User: What surface does this nanobody cover on its target, a BrnT family toxin?

Target: MKILAKPIAFEWDKGNINKNLTKHNVTDKEAEEVFGNKPLKIFEDIKHSEEEQRFVAYGKTDSKRSLVIVFTLRKEKIRVISARNQSKKERREYEKQIKTNTKV

Starting nanobody: QVQLVESGGGVVQPGRSLRLSCAASGFTSGTFLMGWYRQAPGKQRELVAYIGAKSGRPRYADSVKGRFTISRDNSKNTMYLQMNSLKPEDTAVYYCARLVLGDFLYFYWGQGTQVTVSS

Backbone model:
């Protein structure tokens, strides 16, 4: 059984490197941190999955910044498409999903 | 204890077909993605096909589009890869895989099944 918590590989190239820093003040490192912190929630993005399956991750950076990350898988690697702060509505949904998972 | 067990590999001539199976056990409802990867000698493991656990939408690597079909039977906890028109370059160990959210994001692999296409 393999655990991918820490060595999750990411794909960064000229097509996505630093774009979220410019657009949303989110560094590439902050986007990666979301995948190594708890709680983490991931959903399929059916509406935008025409060529590649997209996913949406909700979580926190090491500094507790609440982000939403749109990503896809390329081979065994996560390719970040978009990373930004959660809106107020998204944060409420994220908190609700955490409670549902942990309370069962 | 979670397990993924591949079967159905073998040695076949070019142009023939094989069907791979992946029996899953011990998984809870955390699965987001199920799929097949392959690793040829001296190469990195690459994605072949995947299917969304909820949507059921299949996706394929360009090298296998039109030849391979991924499917699943949830009642048997089994995923399949139908491989038609096999070519020597399809020779690899094929692994089934699941992407699962537990406490963290986990990528589970089976032990693999060998597919050899010899001319």
């Amino acid at each position: 059984m393999k655990i991918l918590a820490k060595p999750i590989a990411f794909e960064w190239d000229k097509g996505n490197i630093n774009k979220n820093l410019t657009k949303h003040n989110v560094t590439d490192k902050e986007a990666e941190e979301v995948f190594g912190n708890k709680p983490l929630k991931i959903f399929e993005d059916i509406k935008h999955s025409e060529e590649e399956q997209r996913f949406v991750a909700y979580g926190k950076t090491d500094s507790k910044r609440s982000l939403v990350i749109v990503f896809t898988l390329r081979k065994e690697k996560i390719r970040v498409i978009s990373a930004r702060n959660q809106s107020k509505k998204e944060r409420r949904e994220y908190e609700k999903q955490i409670k549902t998972n942990t309370k069962v | 204890q979670v397990q993924l067990v591949e079967s159905g590999g073998g040695v076949v001539q070019p142009g023939r077909s094989l069907r791979l199976s992946c029996a899953a056990s011990g998984f809870t409802s955390g699965t987001f993605l199920m799929g097949w990867y392959r690793q040829a000698p001296g190469k990195q493991r690459e994605l072949v096909a995947y299917i969304g656990a909820k949507s059921g939408r299949p996706r394929y690597a360009d090298s296998v589009k039109g030849r391979f079909t991924i499917s699943r039977d949830n009642s048997k906890n089994t995923m399949y890869l139908q491989m038609n028109s096999l070519k020597p370059e399809d020779t690899a160990v094929y692994y089934c895989a699941r992407l699962v959210l537990g406490d963290f994001l986990y990528f589970y692999w089976g032990q693999g099944t060998q597919v050899t296409v010899s001319s």

Model: It covers a stretch of the toxin's strands, including Ile42, Glu44, Gln53 and Phe55, along with helix residue Phe35 and neighboring loops. Numbering is sequential along each chain, without an antibody scheme. All structures and outcomes here are computed from models of the interface, not measured. Each design is compared with the reference, the best one so far.

User: What does Phe107→Asp do in CDR3?

Model: The binder's Phe107 only grazes target Leu4. With aspartate, predicted binding is reduced, and the start remains the reference. The variant has no reliable pose, so a penalty for putting charge near a nonpolar surface is only a possible explanation.

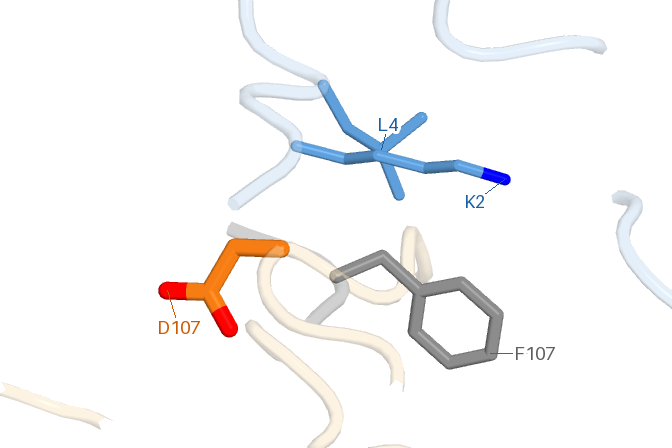
Phe107→Asp laid onto the earlier design's pose near target Lys2 and Leu4, with the old side chain gray, the new one orange and target residues blue. Throughout, dashed lines are the polar contacts of just the one model drawn; a bond that most other predictions lack is treated as absent in the text.

User: And Leu101→Asp?

Model: Leu101, also in CDR3, rests against target Leu40. This design comes out behind in the prediction and is dropped. Its placement is uncertain, but a short, charged side chain is probably a poor partner for leucine.

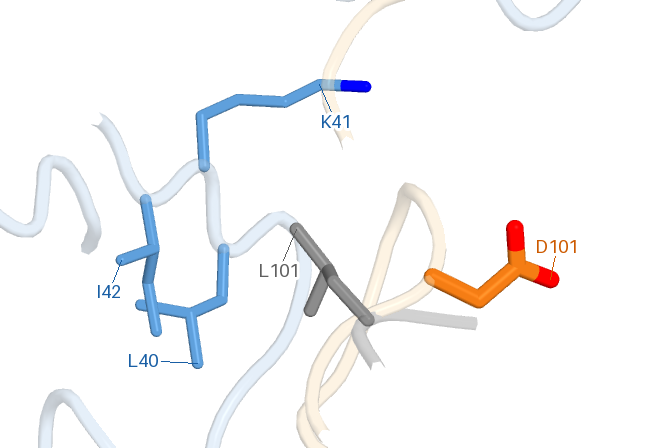
Leu101→Asp beside target Leu40, Lys41 and Ile42.

User: What about Phe104→Arg?

Model: Phe104 in CDR3 lies against target Gly36. Predicted binding is essentially unchanged, so phenylalanine stays. The arginine merely brushes target Pro7, which suggests that the ring's original contact contributes little.

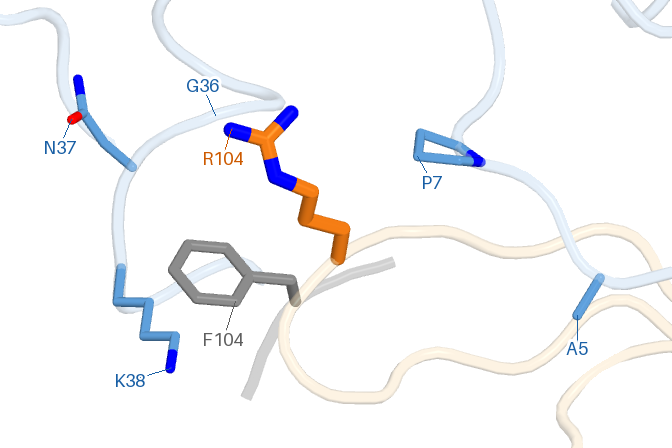
Phe104→Arg with target Pro7, Gly36, Asn37 and Lys38.

User: How does Phe32→Leu fare?

Model: Phe32 in CDR1 sits on target Ile42. Predicted affinity rises sharply, and this design becomes the reference. Leu32 touches both Ile42 and Phe55 of the target. Elsewhere, binder Leu99 gains contact with target Phe55, binder Leu105 with target Phe71, and binder Gln3 with target Lys2. The smaller, branched side chain probably fits this hydrophobic strand surface better, letting CDR3 settle against it too.

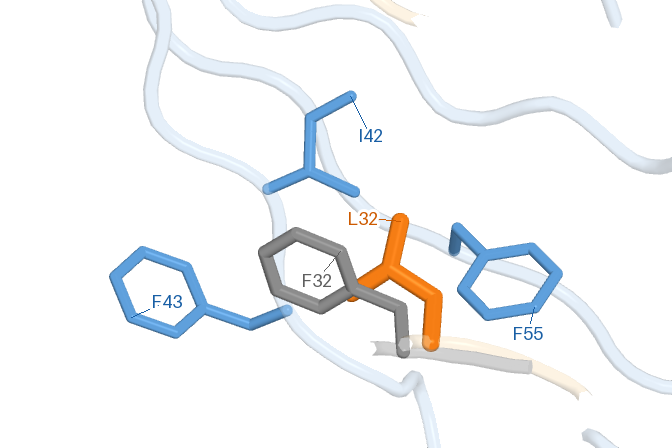
Phe32→Leu with target Ile42, Phe43 and Phe55.

User: What happens with Phe104→His?

Model: In the new reference, Phe104 lies along target Gly36, Asn37 and Lys38. Histidine comes out about level in the prediction and is not kept. It contacts target Pro7 instead, as does binder Tyr106, while binder Asp103 loses target Lys38. These shifts may roughly cancel.

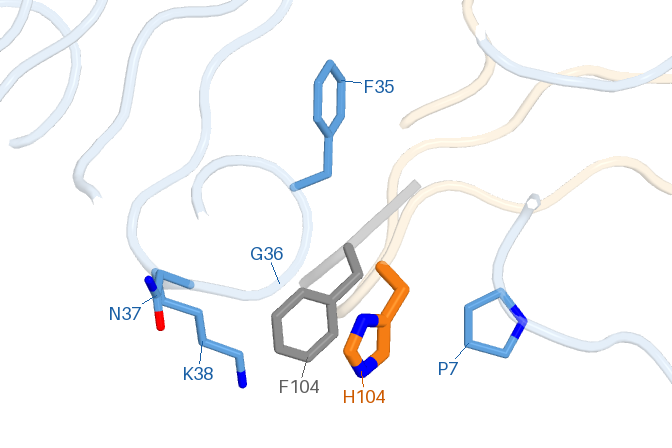
Phe104→His near target Pro7, Gly36, Asn37 and Lys38.

User: And Phe104→Gln/Phe107→Tyr together?

Model: Phe104 has those same partners, and Phe107 now meets target Ile8, Leu73 and Glu76. Predicted affinity holds about steady, so the reference stands. Gln104 hardly reaches the target, Tyr107 keeps the old ring's partners, and binder Gln3 and Gln111 lose their contacts at the target's N-terminus. Position 104 again appears tolerant.

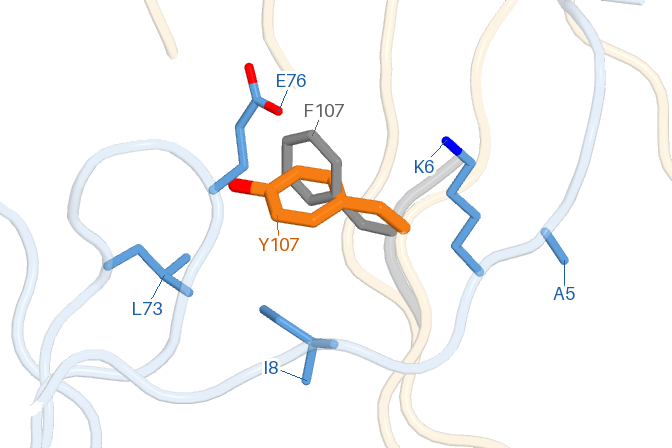
Phe107→Tyr, one substitution of the pair, with target Ile8, Leu73 and Glu76.

User: What does Arg57→Lys do?

Model: Arg57 in CDR2 skims target Ile46, Ser49 and Glu50. The modelled interaction stays much the same, and arginine is retained. Lysine skims the latter two, and binder Gln3 loses target Lys2. Exchanging positive side chains at so loose a contact plausibly matters little.

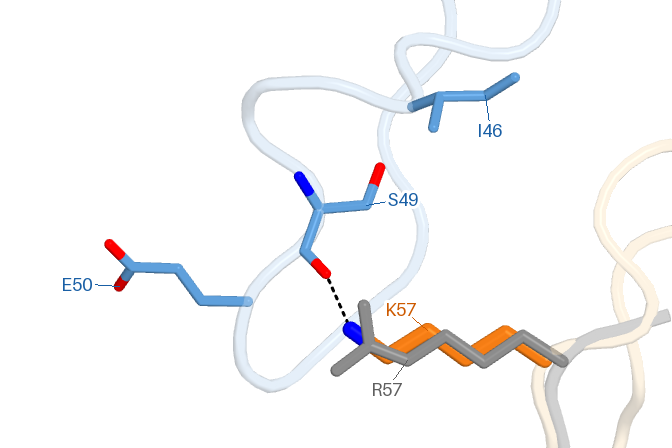
Arg57→Lys near target Ile46, Ser49 and Glu50.

User: How about Leu32→Tyr?

Model: Leu32 rests on target Ile42 and Phe55. The modelled interaction gets much weaker, so leucine stays. No dependable pose emerges, but both phenylalanine and tyrosine trail leucine by a wide margin, suggesting too little room for an aromatic ring.

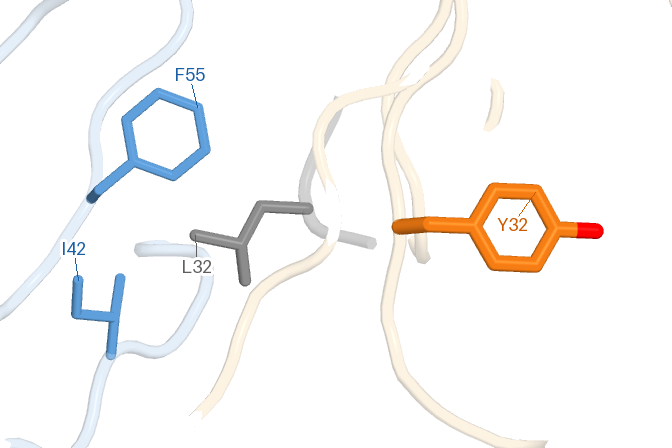
Leu32→Tyr with target Ile42 and Phe55.

User: And Gly52→Lys?

Model: Gly52 in CDR2 makes only glancing contact with target Glu44 and Gln53. Predicted affinity falls steeply, and the substitution is discarded. Lys52 lies against Glu44 without a salt bridge, while binder Gln3, Arg59 and Leu101 lose target Lys2, Glu52 and Lys41, respectively. Accommodating a long, charged side chain may disturb the wider fit, even with an opposite charge nearby.

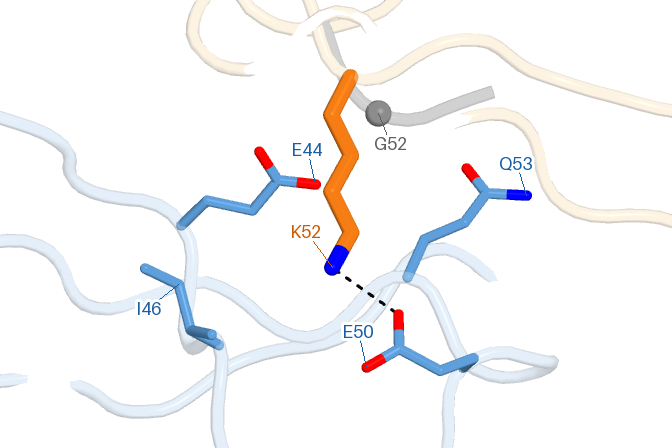
Gly52→Lys among target Glu44, Ile46, Glu50 and Gln53.

User: What comes of Leu33→Tyr?

Model: Leu33 in CDR1 contacts target Gln53 and Phe55. Predicted binding is reduced, leaving the reference in place. Tyr33 keeps only Phe55. Binder Arg59 loses target Glu52 and binder Asp103 loses target Lys38, although binder Tyr106 picks up target Pro7. The larger ring may nudge the neighboring loops out of position.

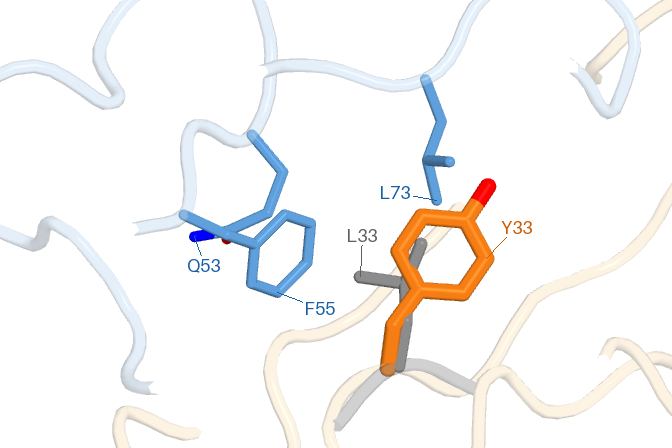
Leu33→Tyr with target Gln53, Phe55 and Leu73.

User: What about Ala53→Phe?

Model: Ala53 in CDR2 hydrogen-bonds through its backbone to target Glu44. The prediction is roughly a tie, so alanine stays. Phe53 only grazes Glu44. Binder Leu4 and Tyr106 gain target Ile3 and Pro7, while binder Gln3 loses target Lys2. The added ring seems to find little to rest on.

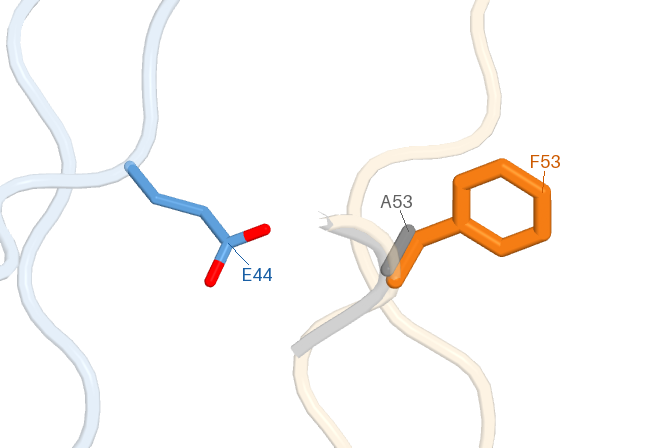
Ala53→Phe beside target Glu44.

User: How does Leu105→Tyr do?

Model: Leu105 in CDR3 nestles among target Phe35, Ile42, Phe71 and Ile78. The design comes out far behind in the prediction and is set aside. It cannot be placed reliably, but this hydrophobic pocket probably has trouble accepting a larger ring with a polar hydroxyl.

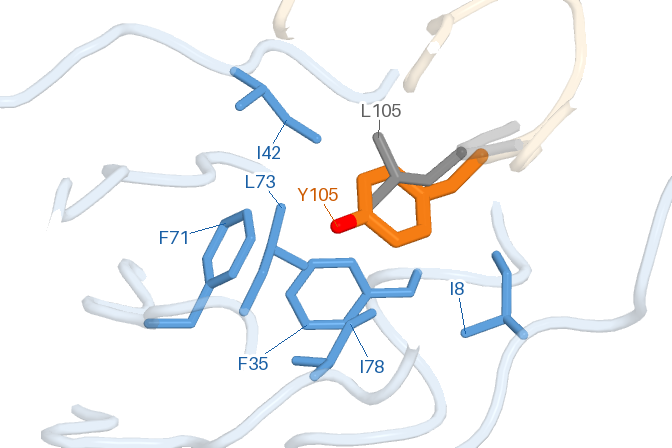
Leu105→Tyr among target Ile8, Phe35, Ile42, Phe71 and Ile78.

User: And Leu33→Phe/Leu105→Ser?

Model: Leu33 touches target Gln53 and Phe55, and Leu105 occupies that pocket. Predicted binding is greatly reduced, so both leucines stay. There is no trustworthy pose. Serine may leave the pocket underfilled and phenylalanine may crowd its neighbors, but their effects cannot be separated.

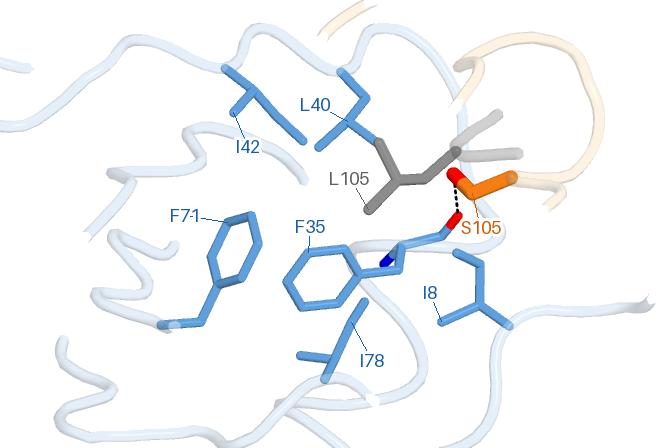
Leu105→Ser, one substitution of the pair, among target Phe35, Ile42, Phe71 and Ile78.

User: What happens with Gly52→Leu/Phe107→Tyr?

Model: Gly52 scarcely reaches target Glu44 and Gln53, while Phe107 meets target Ile8, Leu73 and Glu76. The modelled interaction gets stronger, and both substitutions enter the reference.

Leu52 lies against target Glu44, Gln53 and Phe55. Tyr107 keeps Ile8 and Glu76, and its backbone hydrogen-bonds to that of target Lys6. In exchange, binder Leu33 loses target Phe55, binder Gln3 loses target Lys2, and binder Tyr50 loses its hydrogen bond to the target's Gln53 backbone. Leucine may fill space that glycine leaves empty, without lysine's length and charge. Neither substitution is tested alone, however, so the gain belongs to the pair.

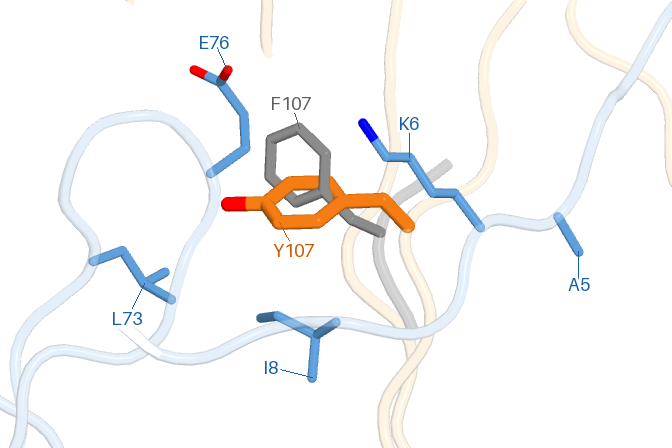
Phe107→Tyr, one substitution of the pair, with target Lys6, Ile8, Leu73 and Glu76.

User: What does Ser29→Gly do?

Model: Ser29 in CDR1 has no consistent contact with the target. Predicted affinity is about the same, and serine is kept. Glycine finds no steady partner either, although binder Arg59 gains a hydrogen bond to the backbone of target Glu50. Position 29 appears peripheral.

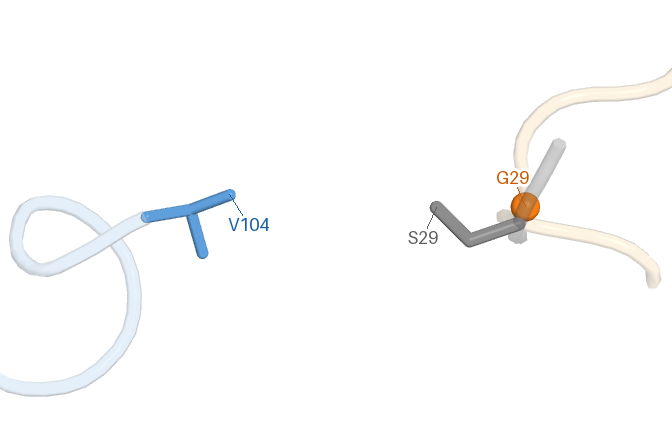
Ser29→Gly with target Val104.

User: How about Tyr106→Arg?

Model: Tyr106 in CDR3 leans on target Ala5. Predicted binding is improved, making this design the reference. Arg106 also leans on Ala5, while binder Phe104 loses target Gly36 and binder Tyr108 loses target Ile3. These contacts do not explain the gain.

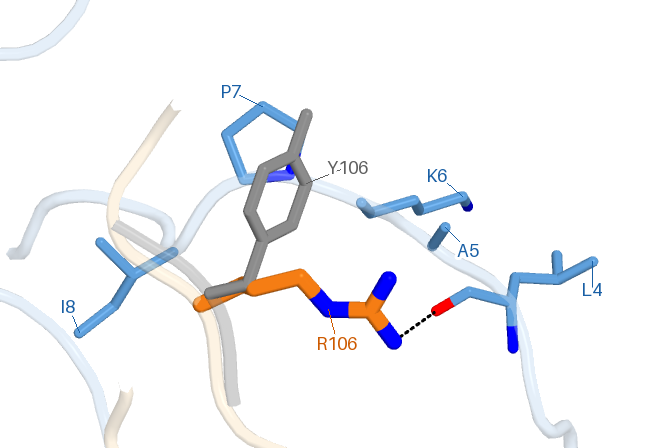
Tyr106→Arg alongside target Leu4, Ala5, Lys6, Pro7 and Ile8.

User: Which design is best overall?

Model: The one carrying Phe32→Leu/Gly52→Leu/Tyr106→Arg/Phe107→Tyr. It comes out far ahead of the start in the prediction, with a confidently modelled interface.

Final nanobody: QVQLVESGGGVVQPGRSLRLSCAASGFTSGTLLMGWYRQAPGKQRELVAYILAKSGRPRYADSVKGRFTISRDNSKNTMYLQMNSLKPEDTAVYYCARLVLGDFLRYYWGQGTQVTVSS

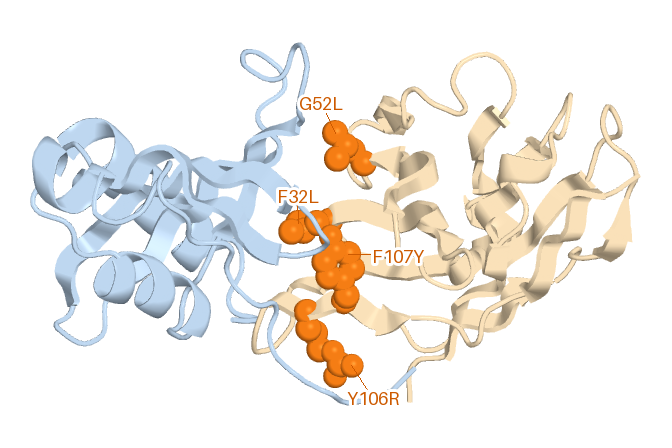
The whole final complex, with the target pale blue, the binder pale orange and the side chains that differ from the start as orange spheres.

User: So what does this target want from a binder?

Model: The predictions favor leucine-sized hydrophobic side chains at the center: binder Leu32 on target Ile42, Leu101 on target Leu40 and Ile42, and Leu105 among target Ile8, Phe35, Ile42 and Ile78. They also favor Leu52, reaching target Phe55, together with Tyr107 against target Ile8 and Glu76. Arginine is preferred to tyrosine at binder position 106, for unclear reasons.

Polar contacts surround this center in the model, though none of the following is probed directly. Binder Lys54 and Ser55 hydrogen-bond to target Glu44, and binder Arg59 to the backbone of target Ser49 and Glu51. Salt bridges join binder Arg45 to target Glu76 and binder Asp103 to target Lys38.

Binder positions 29, 53, 57 and 104 tolerate the substitutions tried. The predictions argue against aromatic rings at 32, tyrosine at 33 or 105, phenylalanine at 33 combined with serine at 105, lysine at 52, and aspartate at 101 or 107.